Student: What does the starting design look like, and how does it sit?

The target, a DUF3240 domain-containing protein from Gammaproteobacteria: MTKVLLVLITPPELEEPLIDWLLERDGISGFTGLPAYGHSREHGGYSLLEQVSGRQRRAIFLVQTEAESARSLLDALHTEMSGAGLHYWVMPLIESGRLD

The starting antibody Fv: VH: QVQLQQSDAELVKPGASVKISCKASGYTSKTYFIHWVKQKPEQGLEWIGYILLYNGFTKYNEKFKGKATLTADKSSSTAYMQLNSLTSEDSAVYFCKMGTVGYWGQGTTLTVSS VL: DIVMTQSQKFMSTSLGNRVSVTCKASQNIENYVAWFQQKPGQSPKTLIYSASKRFSGVPDRFTGSGSGTDFTLTINNVQSEDLAEYFCQQHYEPPFTFGGGTKLEIK

Co-folded model of the target and the binder:
């Protein structure tokens, strides 16, 4: 099975609900969260404070999964959360493993 | 299957308020958005806003701020829309919708008449 | 606000034909367009999202295409049950705006 890294970039308001949403999904054993800052691409829903600062807090979730599972996740995200400020990338993984 | 069941049609007088419900079933997640849409006869559809049932986070179309108030009861998977200070311009069919482009409820007809 | 325009208000066709319903956005919205079907007296049903992806349970005779500002819903092999009004919606950014609709009649 082809493994991919699904990268989800989310506004702060969706951080906790997205964690729980991901934990409810089959085929995801875990994921890693990173704090981040973004510069806006779609300003229409941002607060005045965010517009003044020019920097927006974001969270990044790194979800290692199989390509079919990532497709299924993205299909659900497009129908449920499109336009809520989520952005994503899908990257192929050459290799992954554990050193336990 | 996912289903959205809305409350029954309402006939109300100008100046009153009304609360329309939308109950989700057939879906196990608590992390979904309920959107509200207004449709007047022979007119377009207008997006009112959404509420995230998980935490009550809302976003409104500026056109409907002050008119509509969205609330939710996560435990019953039910979203509510309250419309205040009703006028004849508020007479319409109101839909709830799961997700930005998901499943639609059956609609609730609101008639504002003196 | 992003304006979604469906220039054809009415269209008429025969069973088995192919029809195309168009929608134009007032700005680049990438592929974030959805299409809905509304039969008389019923609520809308989602057909297409992300310009070309079929929603669950939608027959493959419904296809979507386009990107940027110009989008098309194509109905192949039109059936009698396809008598409905068809709306586009952008799902790029709030407020999520709809086209004015195109009524399809079958002669």

Tutor: Structures and outcomes here are all computed predictions, not measurements. Numbering runs sequentially along each chain; residues marked VH or VL are the antibody's, the others the target's.

VH CDR-H1 and CDR-H2 cover a helical stretch from Glu13 to Glu24, with VH Thr31, Leu52 and Tyr54 gathered around Pro17. CDR-H3 and VL meet a second stretch, from Asp75 to Gly83, where VL Lys53 forms a salt bridge with Asp75. VH Phe33 spans both, touching Leu14 and Met81.

Student: If VH T100S were built, would it bind better than this baseline?

Tutor: Probably not; they are predicted to be even. VH Thr100 rests against Ser82 and hydrogen-bonds to its backbone. Serine keeps the hydroxyl and makes similar contacts with Thr79 instead, apparently a fair exchange.

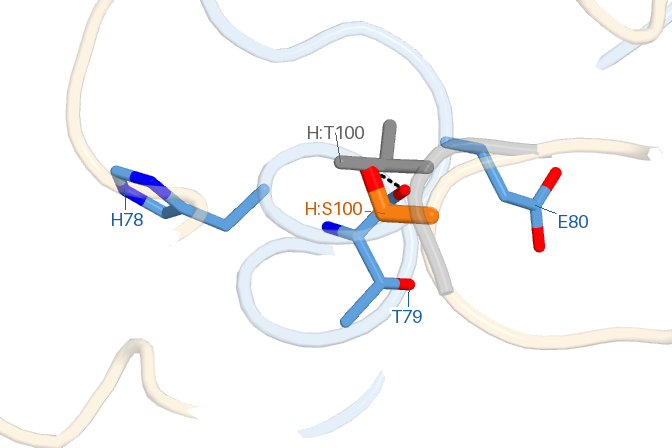
VH T100S near target His78, Thr79 and Glu80, with the old binder laid onto the new pose, the old side chain gray, the new orange and the target blue. Only one of the repeated predictions is pictured each time, with dashes for its possible hydrogen bonds; the description keeps to bonds found in a majority of the models.

Student: True or false: VH S29F weakens binding.

Tutor: False; predicted binding holds level. The serine's hydrogen bond to Glu24 goes, and phenylalanine only grazes that residue, so the bond seems dispensable.

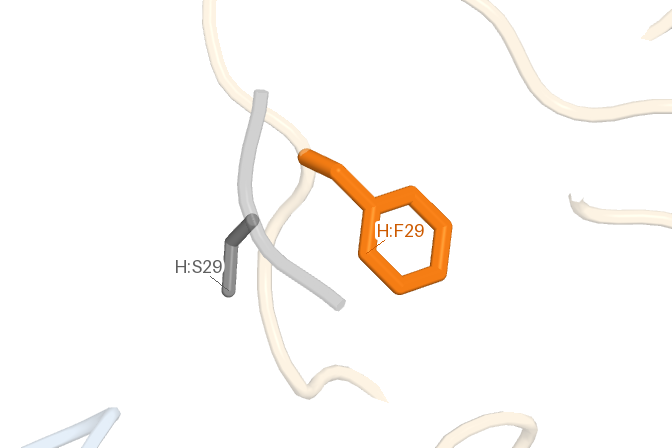
VH S29F, with the old binder laid onto the new pose and no target residue near enough to draw.

Student: How does VH L52F stack up against the baseline?

Tutor: Far behind in the prediction. VH Leu52 sits against Pro17, whereas the phenylalanine design has no reliable pose. The ring may be too bulky, but there are no trustworthy contacts to confirm that.

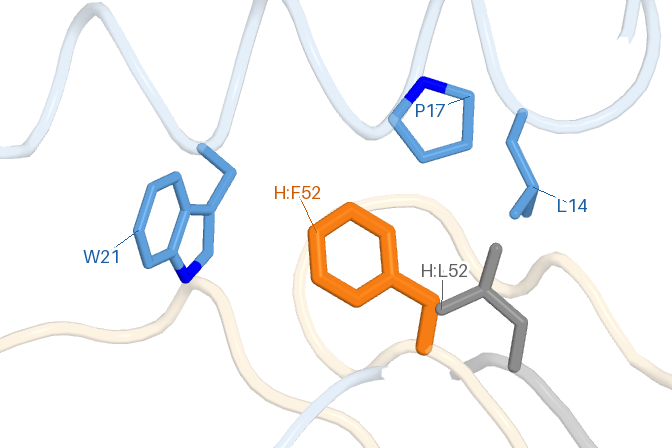
VH L52F with target Leu14, Pro17 and Trp21.

Student: Would VH T31V beat the baseline?

Tutor: Most likely, yes, by the prediction, so it becomes the new baseline. Valine keeps threonine's contacts with Pro17 and Trp21 and adds Asp20, while the VH Lys30 backbone gains a hydrogen bond to Glu24. Replacing a hydroxyl with a methyl preserves the shape and probably suits those two largely nonpolar rings.

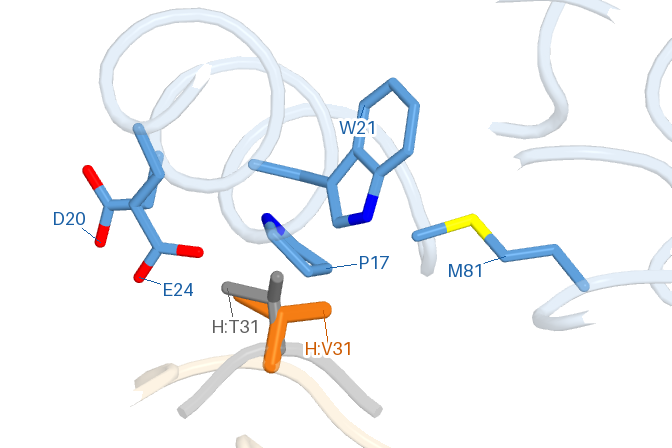
VH T31V with target Pro17, Asp20 and Trp21.

Student: True or false: on this new baseline, VH T100S costs binding.

Tutor: False; it is expected to bind just as well. Threonine and serine now both hydrogen-bond to the Thr79 backbone, and serine also leans on that residue. Threonine's methyl seems optional.

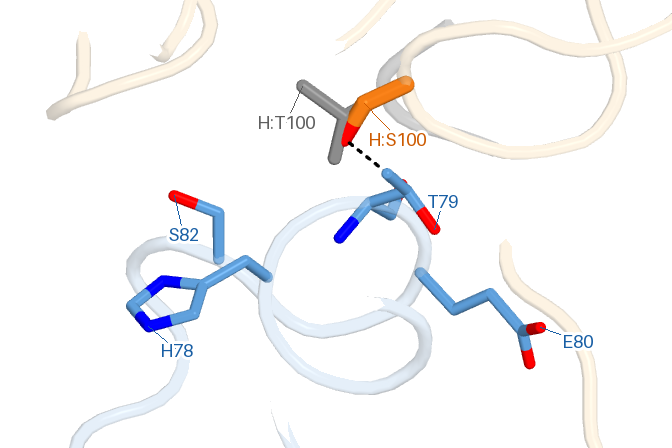
VH T100S with target Thr79, Glu80 and Ser82.

Student: Where does VH Y54N stand?

Tutor: Far behind on predicted binding. VH Tyr54, in CDR-H2, lies across Glu16, Pro17 and Asp20 and hydrogen-bonds to Asp20. Asparagine, probably too short, holds no lasting contact. New contacts from VH Lys30 to Glu24 and VH Phe33 to Ala84 don't compensate.

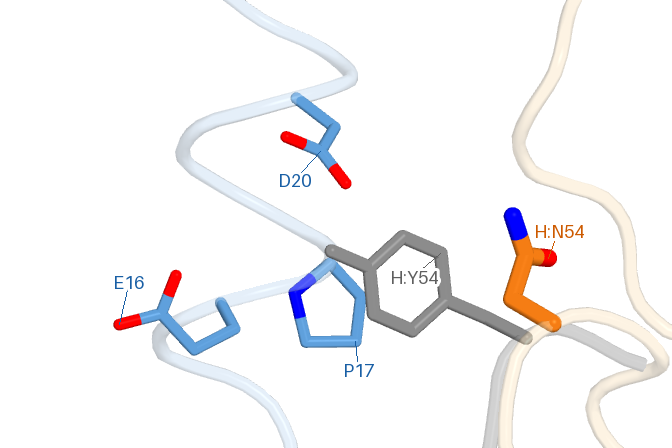
VH Y54N with target Glu16, Pro17 and Asp20.

Student: Would VH F33D/N55F come out ahead?

Tutor: Probably not; it is predicted to fall far short, with no dependable pose. In the baseline, VH Phe33 contacts Met81 and VH Asn55 hydrogen-bonds to the Glu13 backbone. A charge beside methionine could hurt, as could losing that bond; this design can't separate them.

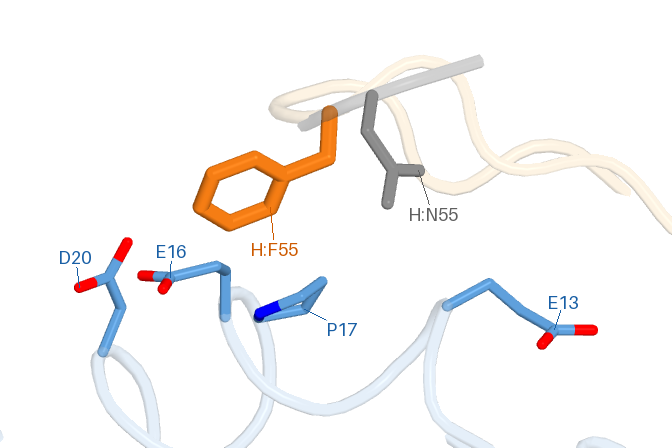
VH N55F with target Glu13, Glu16, Pro17 and Asp20.

Student: True or false: VH Y50G loosens the grip.

Tutor: False; modelled binding is about unchanged. Glycine gives up the tyrosine's hydrogen bond to the Ala84 backbone, but VH Phe33 now meets Ala84, perhaps offsetting the loss.

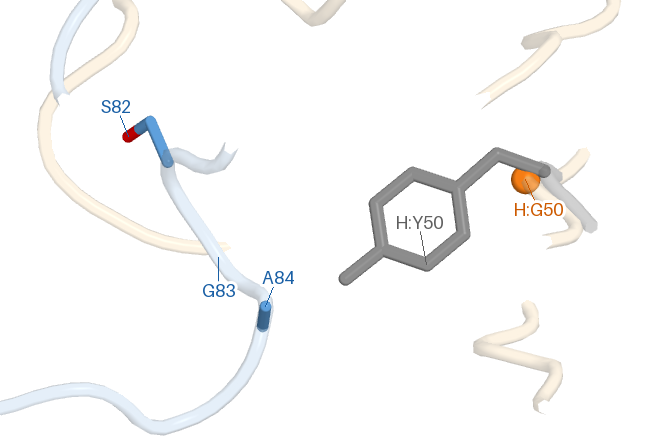
VH Y50G with target Ser82, Gly83 and Ala84.

Student: How does VH N55R compare?

Tutor: It is predicted to trail badly. Asparagine's bond to the Glu13 backbone gives way to no credible pose at all. Nearby glutamates might seem to invite arginine, but a short side chain may be what fits.

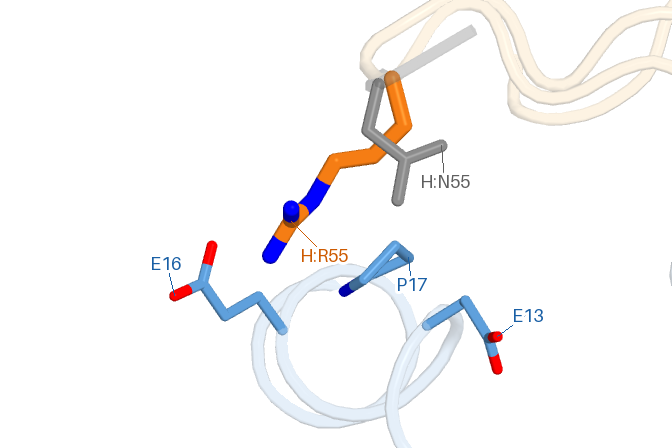
VH N55R with target Glu13, Glu16 and Pro17.

Student: Would VH F57L/VL H91L bind better than the baseline?

Tutor: Most likely, the prediction says, and both edits carry forward. VH Leu57 touches Glu13 and Leu14, as phenylalanine did. VL Leu91 loses histidine's backbone hydrogen bond to Ser82 and has no stable contact. VH Phe33 gains Ala84, while VH Val31 lets go of Asp20. These contacts don't clearly explain the gain, and neither edit can be credited alone.

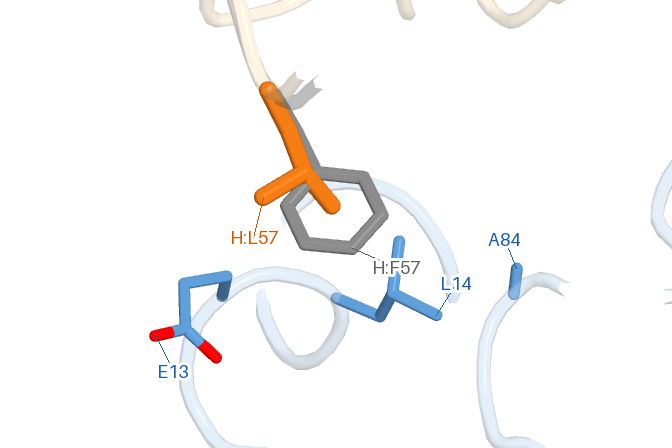
VH F57L with target Glu13, Leu14 and Ala84.

Student: True or false: VH G99N reduces binding.

Tutor: False; predicted binding improves, making this the baseline. Glycine in CDR-H3 only skims Thr79 and Glu80. Asparagine settles against Glu80, and VH Tyr50 picks up Ala84. A modest polar side chain plausibly fills space that glycine leaves empty.

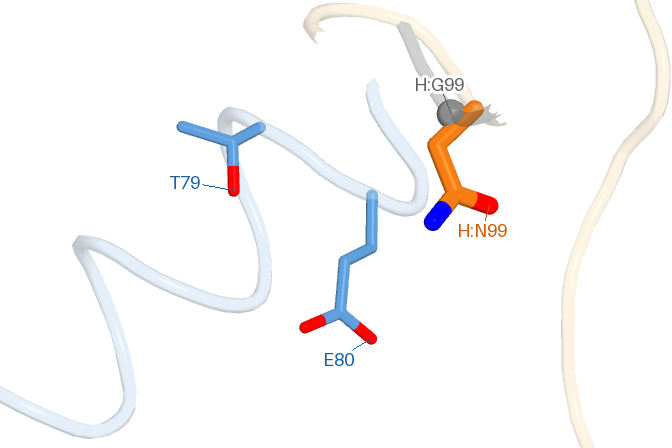
VH G99N with target Thr79 and Glu80.

Student: How does VH L52F fare on this baseline?

Tutor: Behind it, as modelled. The ring reaches Leu14 as well as Pro17, and VH Thr100 and VL Lys53 gain contacts. But VH Leu57 loses Leu14, and VH Tyr50 no longer rests on Gly83 and Ala84. The extra bulk seems to displace its neighbors.

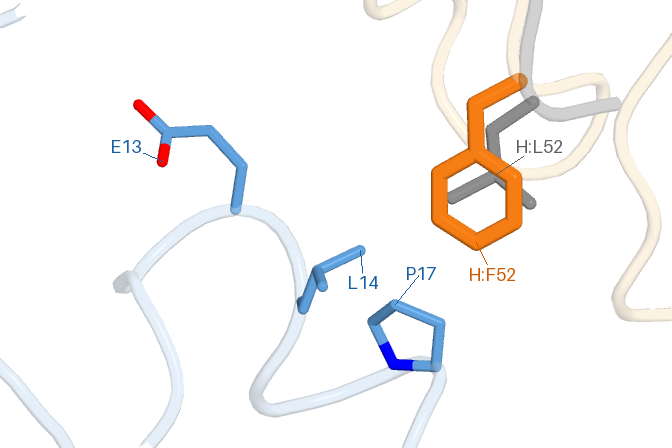
VH L52F with target Glu13, Leu14 and Pro17.

Student: Would VH Y50Q/VL Y49H outdo the baseline?

Tutor: Probably not; the prediction is a tie. VH Gln50 trades tyrosine's contacts with Gly83 and Ala84 for a hydrogen bond to the Ser82 backbone. In the framework, VL His49 loses tyrosine's bond to Asp75 and only brushes Thr79, which VH Thr100 now leans against. Together, these changes appear to balance.

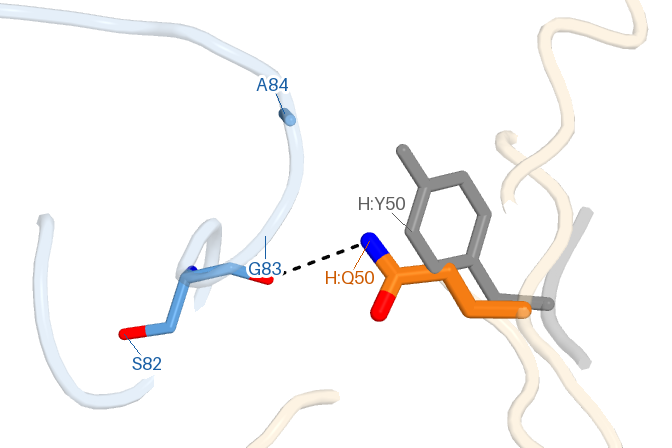
VH Y50Q with target Ser82, Gly83 and Ala84.

Student: True or false: with VH F33H, the antibody binds less well.

Tutor: True, far less well in the prediction. VH Phe33 nestles against Glu80, Met81 and Ala84. Histidine keeps Met81 and hydrogen-bonds to the Glu80 backbone, but loses Ala84, and VH Lys30 and Tyr50 shed contacts too. This spot seems to want a hydrophobic ring.

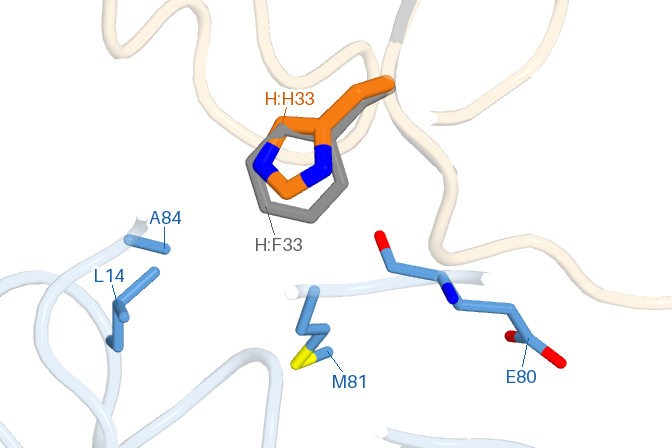
VH F33H with target Glu80, Met81 and Ala84.

Student: How does VH N55W measure up?

Tutor: Behind, by the prediction. Tryptophan lies on Pro17 and Asp20 but forfeits the Glu13 backbone bond. VH Lys30 loses its salt bridge to Asp20, and VH Tyr54 loses Glu16. As with arginine, a large side chain seems to fit poorly.

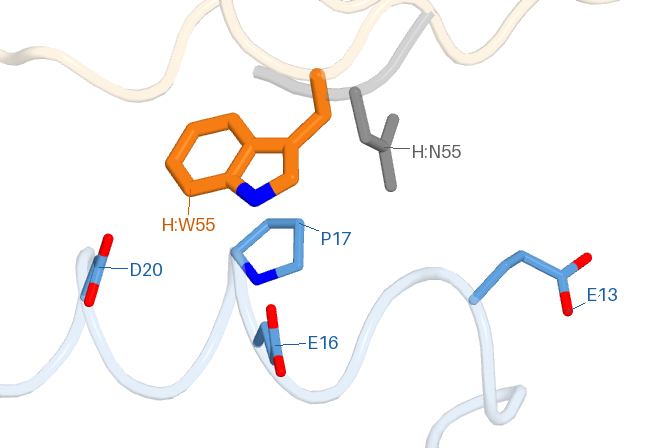
VH N55W with target Glu13, Pro17 and Asp20.

Student: Would VH F33T improve on the baseline?

Tutor: Probably not; it is expected to fall far short. Threonine hydrogen-bonds to the Glu80 backbone but loses all the ring's packing, and the VH Lys30 salt bridge goes too. As with histidine, a polar bond seems a poor substitute for hydrophobic contact.

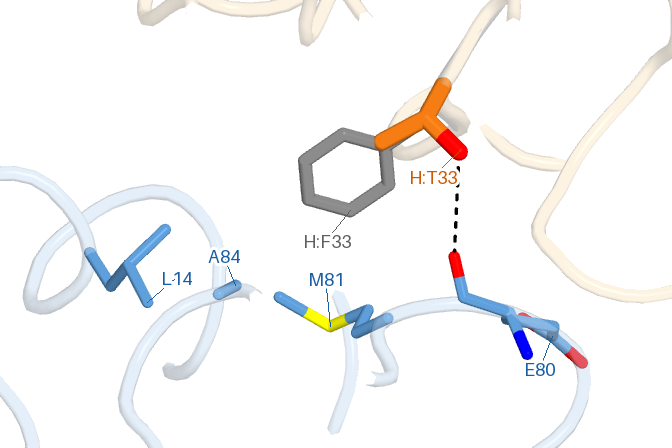
VH F33T with target Glu80, Met81 and Ala84.

Student: True or false: VH T100K leaves binding weaker.

Tutor: True, with a large predicted drop. Lysine keeps the backbone bond to Thr79 and bonds to Ser82 itself rather than its backbone. Although VH Val31 gains Met81, hydrogen bonds break from VH Val101 to Thr79 and VL Tyr49 to Asp75, and VL Pro94 leaves Gly83. Since serine is tolerated, lysine's length or charge probably disturbs this junction.

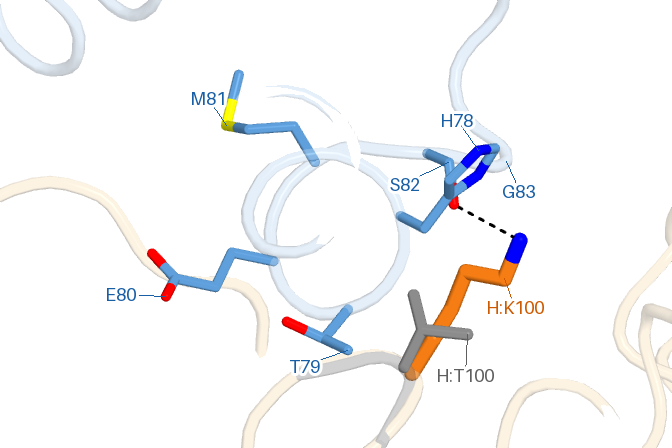
VH T100K with target Thr79, Ser82 and Gly83.

Student: Where does VH N99G/VL E93D land?

Tutor: Behind the baseline in predicted binding. Glycine gives up the packing against Glu80, and VH Tyr50 loses Gly83 and Ala84, though VL Tyr49 and Phe55 gain His78 and Thr79, respectively. Neither acid at VL 93 holds a contact. Undoing the helpful G99N is the likelier cause, although E93D is untested alone.

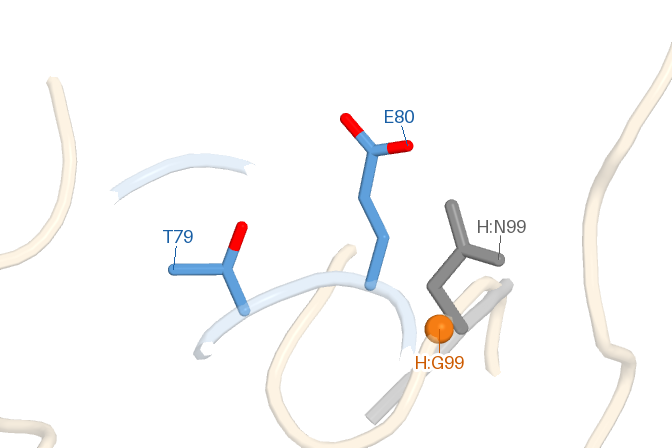
VH N99G with target Thr79 and Glu80.

Student: Which design is best overall?

Tutor: The one carrying VH T31V/F57L/G99N and VL H91L. It is predicted to bind far better than the start, with a confidently modelled interface.

Its sequence: VH: QVQLQQSDAELVKPGASVKISCKASGYTSKVYFIHWVKQKPEQGLEWIGYILLYNGLTKYNEKFKGKATLTADKSSSTAYMQLNSLTSEDSAVYFCKMNTVGYWGQGTTLTVSS VL: DIVMTQSQKFMSTSLGNRVSVTCKASQNIENYVAWFQQKPGQSPKTLIYSASKRFSGVPDRFTGSGSGTDFTLTINNVQSEDLAEYFCQQLYEPPFTFGGGTKLEIK

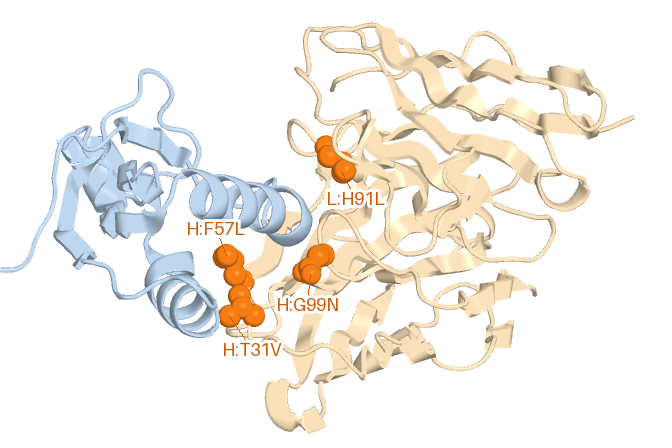
The final complex, target pale blue and binder pale orange, with side chains that differ from the start as orange spheres.

Student: So what does this target want from a binder?

Tutor: Along the first helix, the predictions favor nonpolar contact around Pro17: valine at VH 31, leucine at VH 52, and tyrosine at VH 54, which also bonds to Asp20. Asparagine at VH 55 suits the Glu13 backbone.

Along the second stretch, they favor phenylalanine at VH 33 against Met81 and Ala84, asparagine over glycine at VH 99, and a small hydroxyl-bearing residue at VH 100. The leucines at VH 57 and VL 91 are supported only as a pair, while VH 29 and 50 appear tolerant.

They argue against polar replacements at VH 33, extra bulk at VH 52 or 55, and shortening VH 54. Acidic as this surface is, neither arginine at VH 55 nor lysine at VH 100 is favored; fit appears to matter more than added positive charge.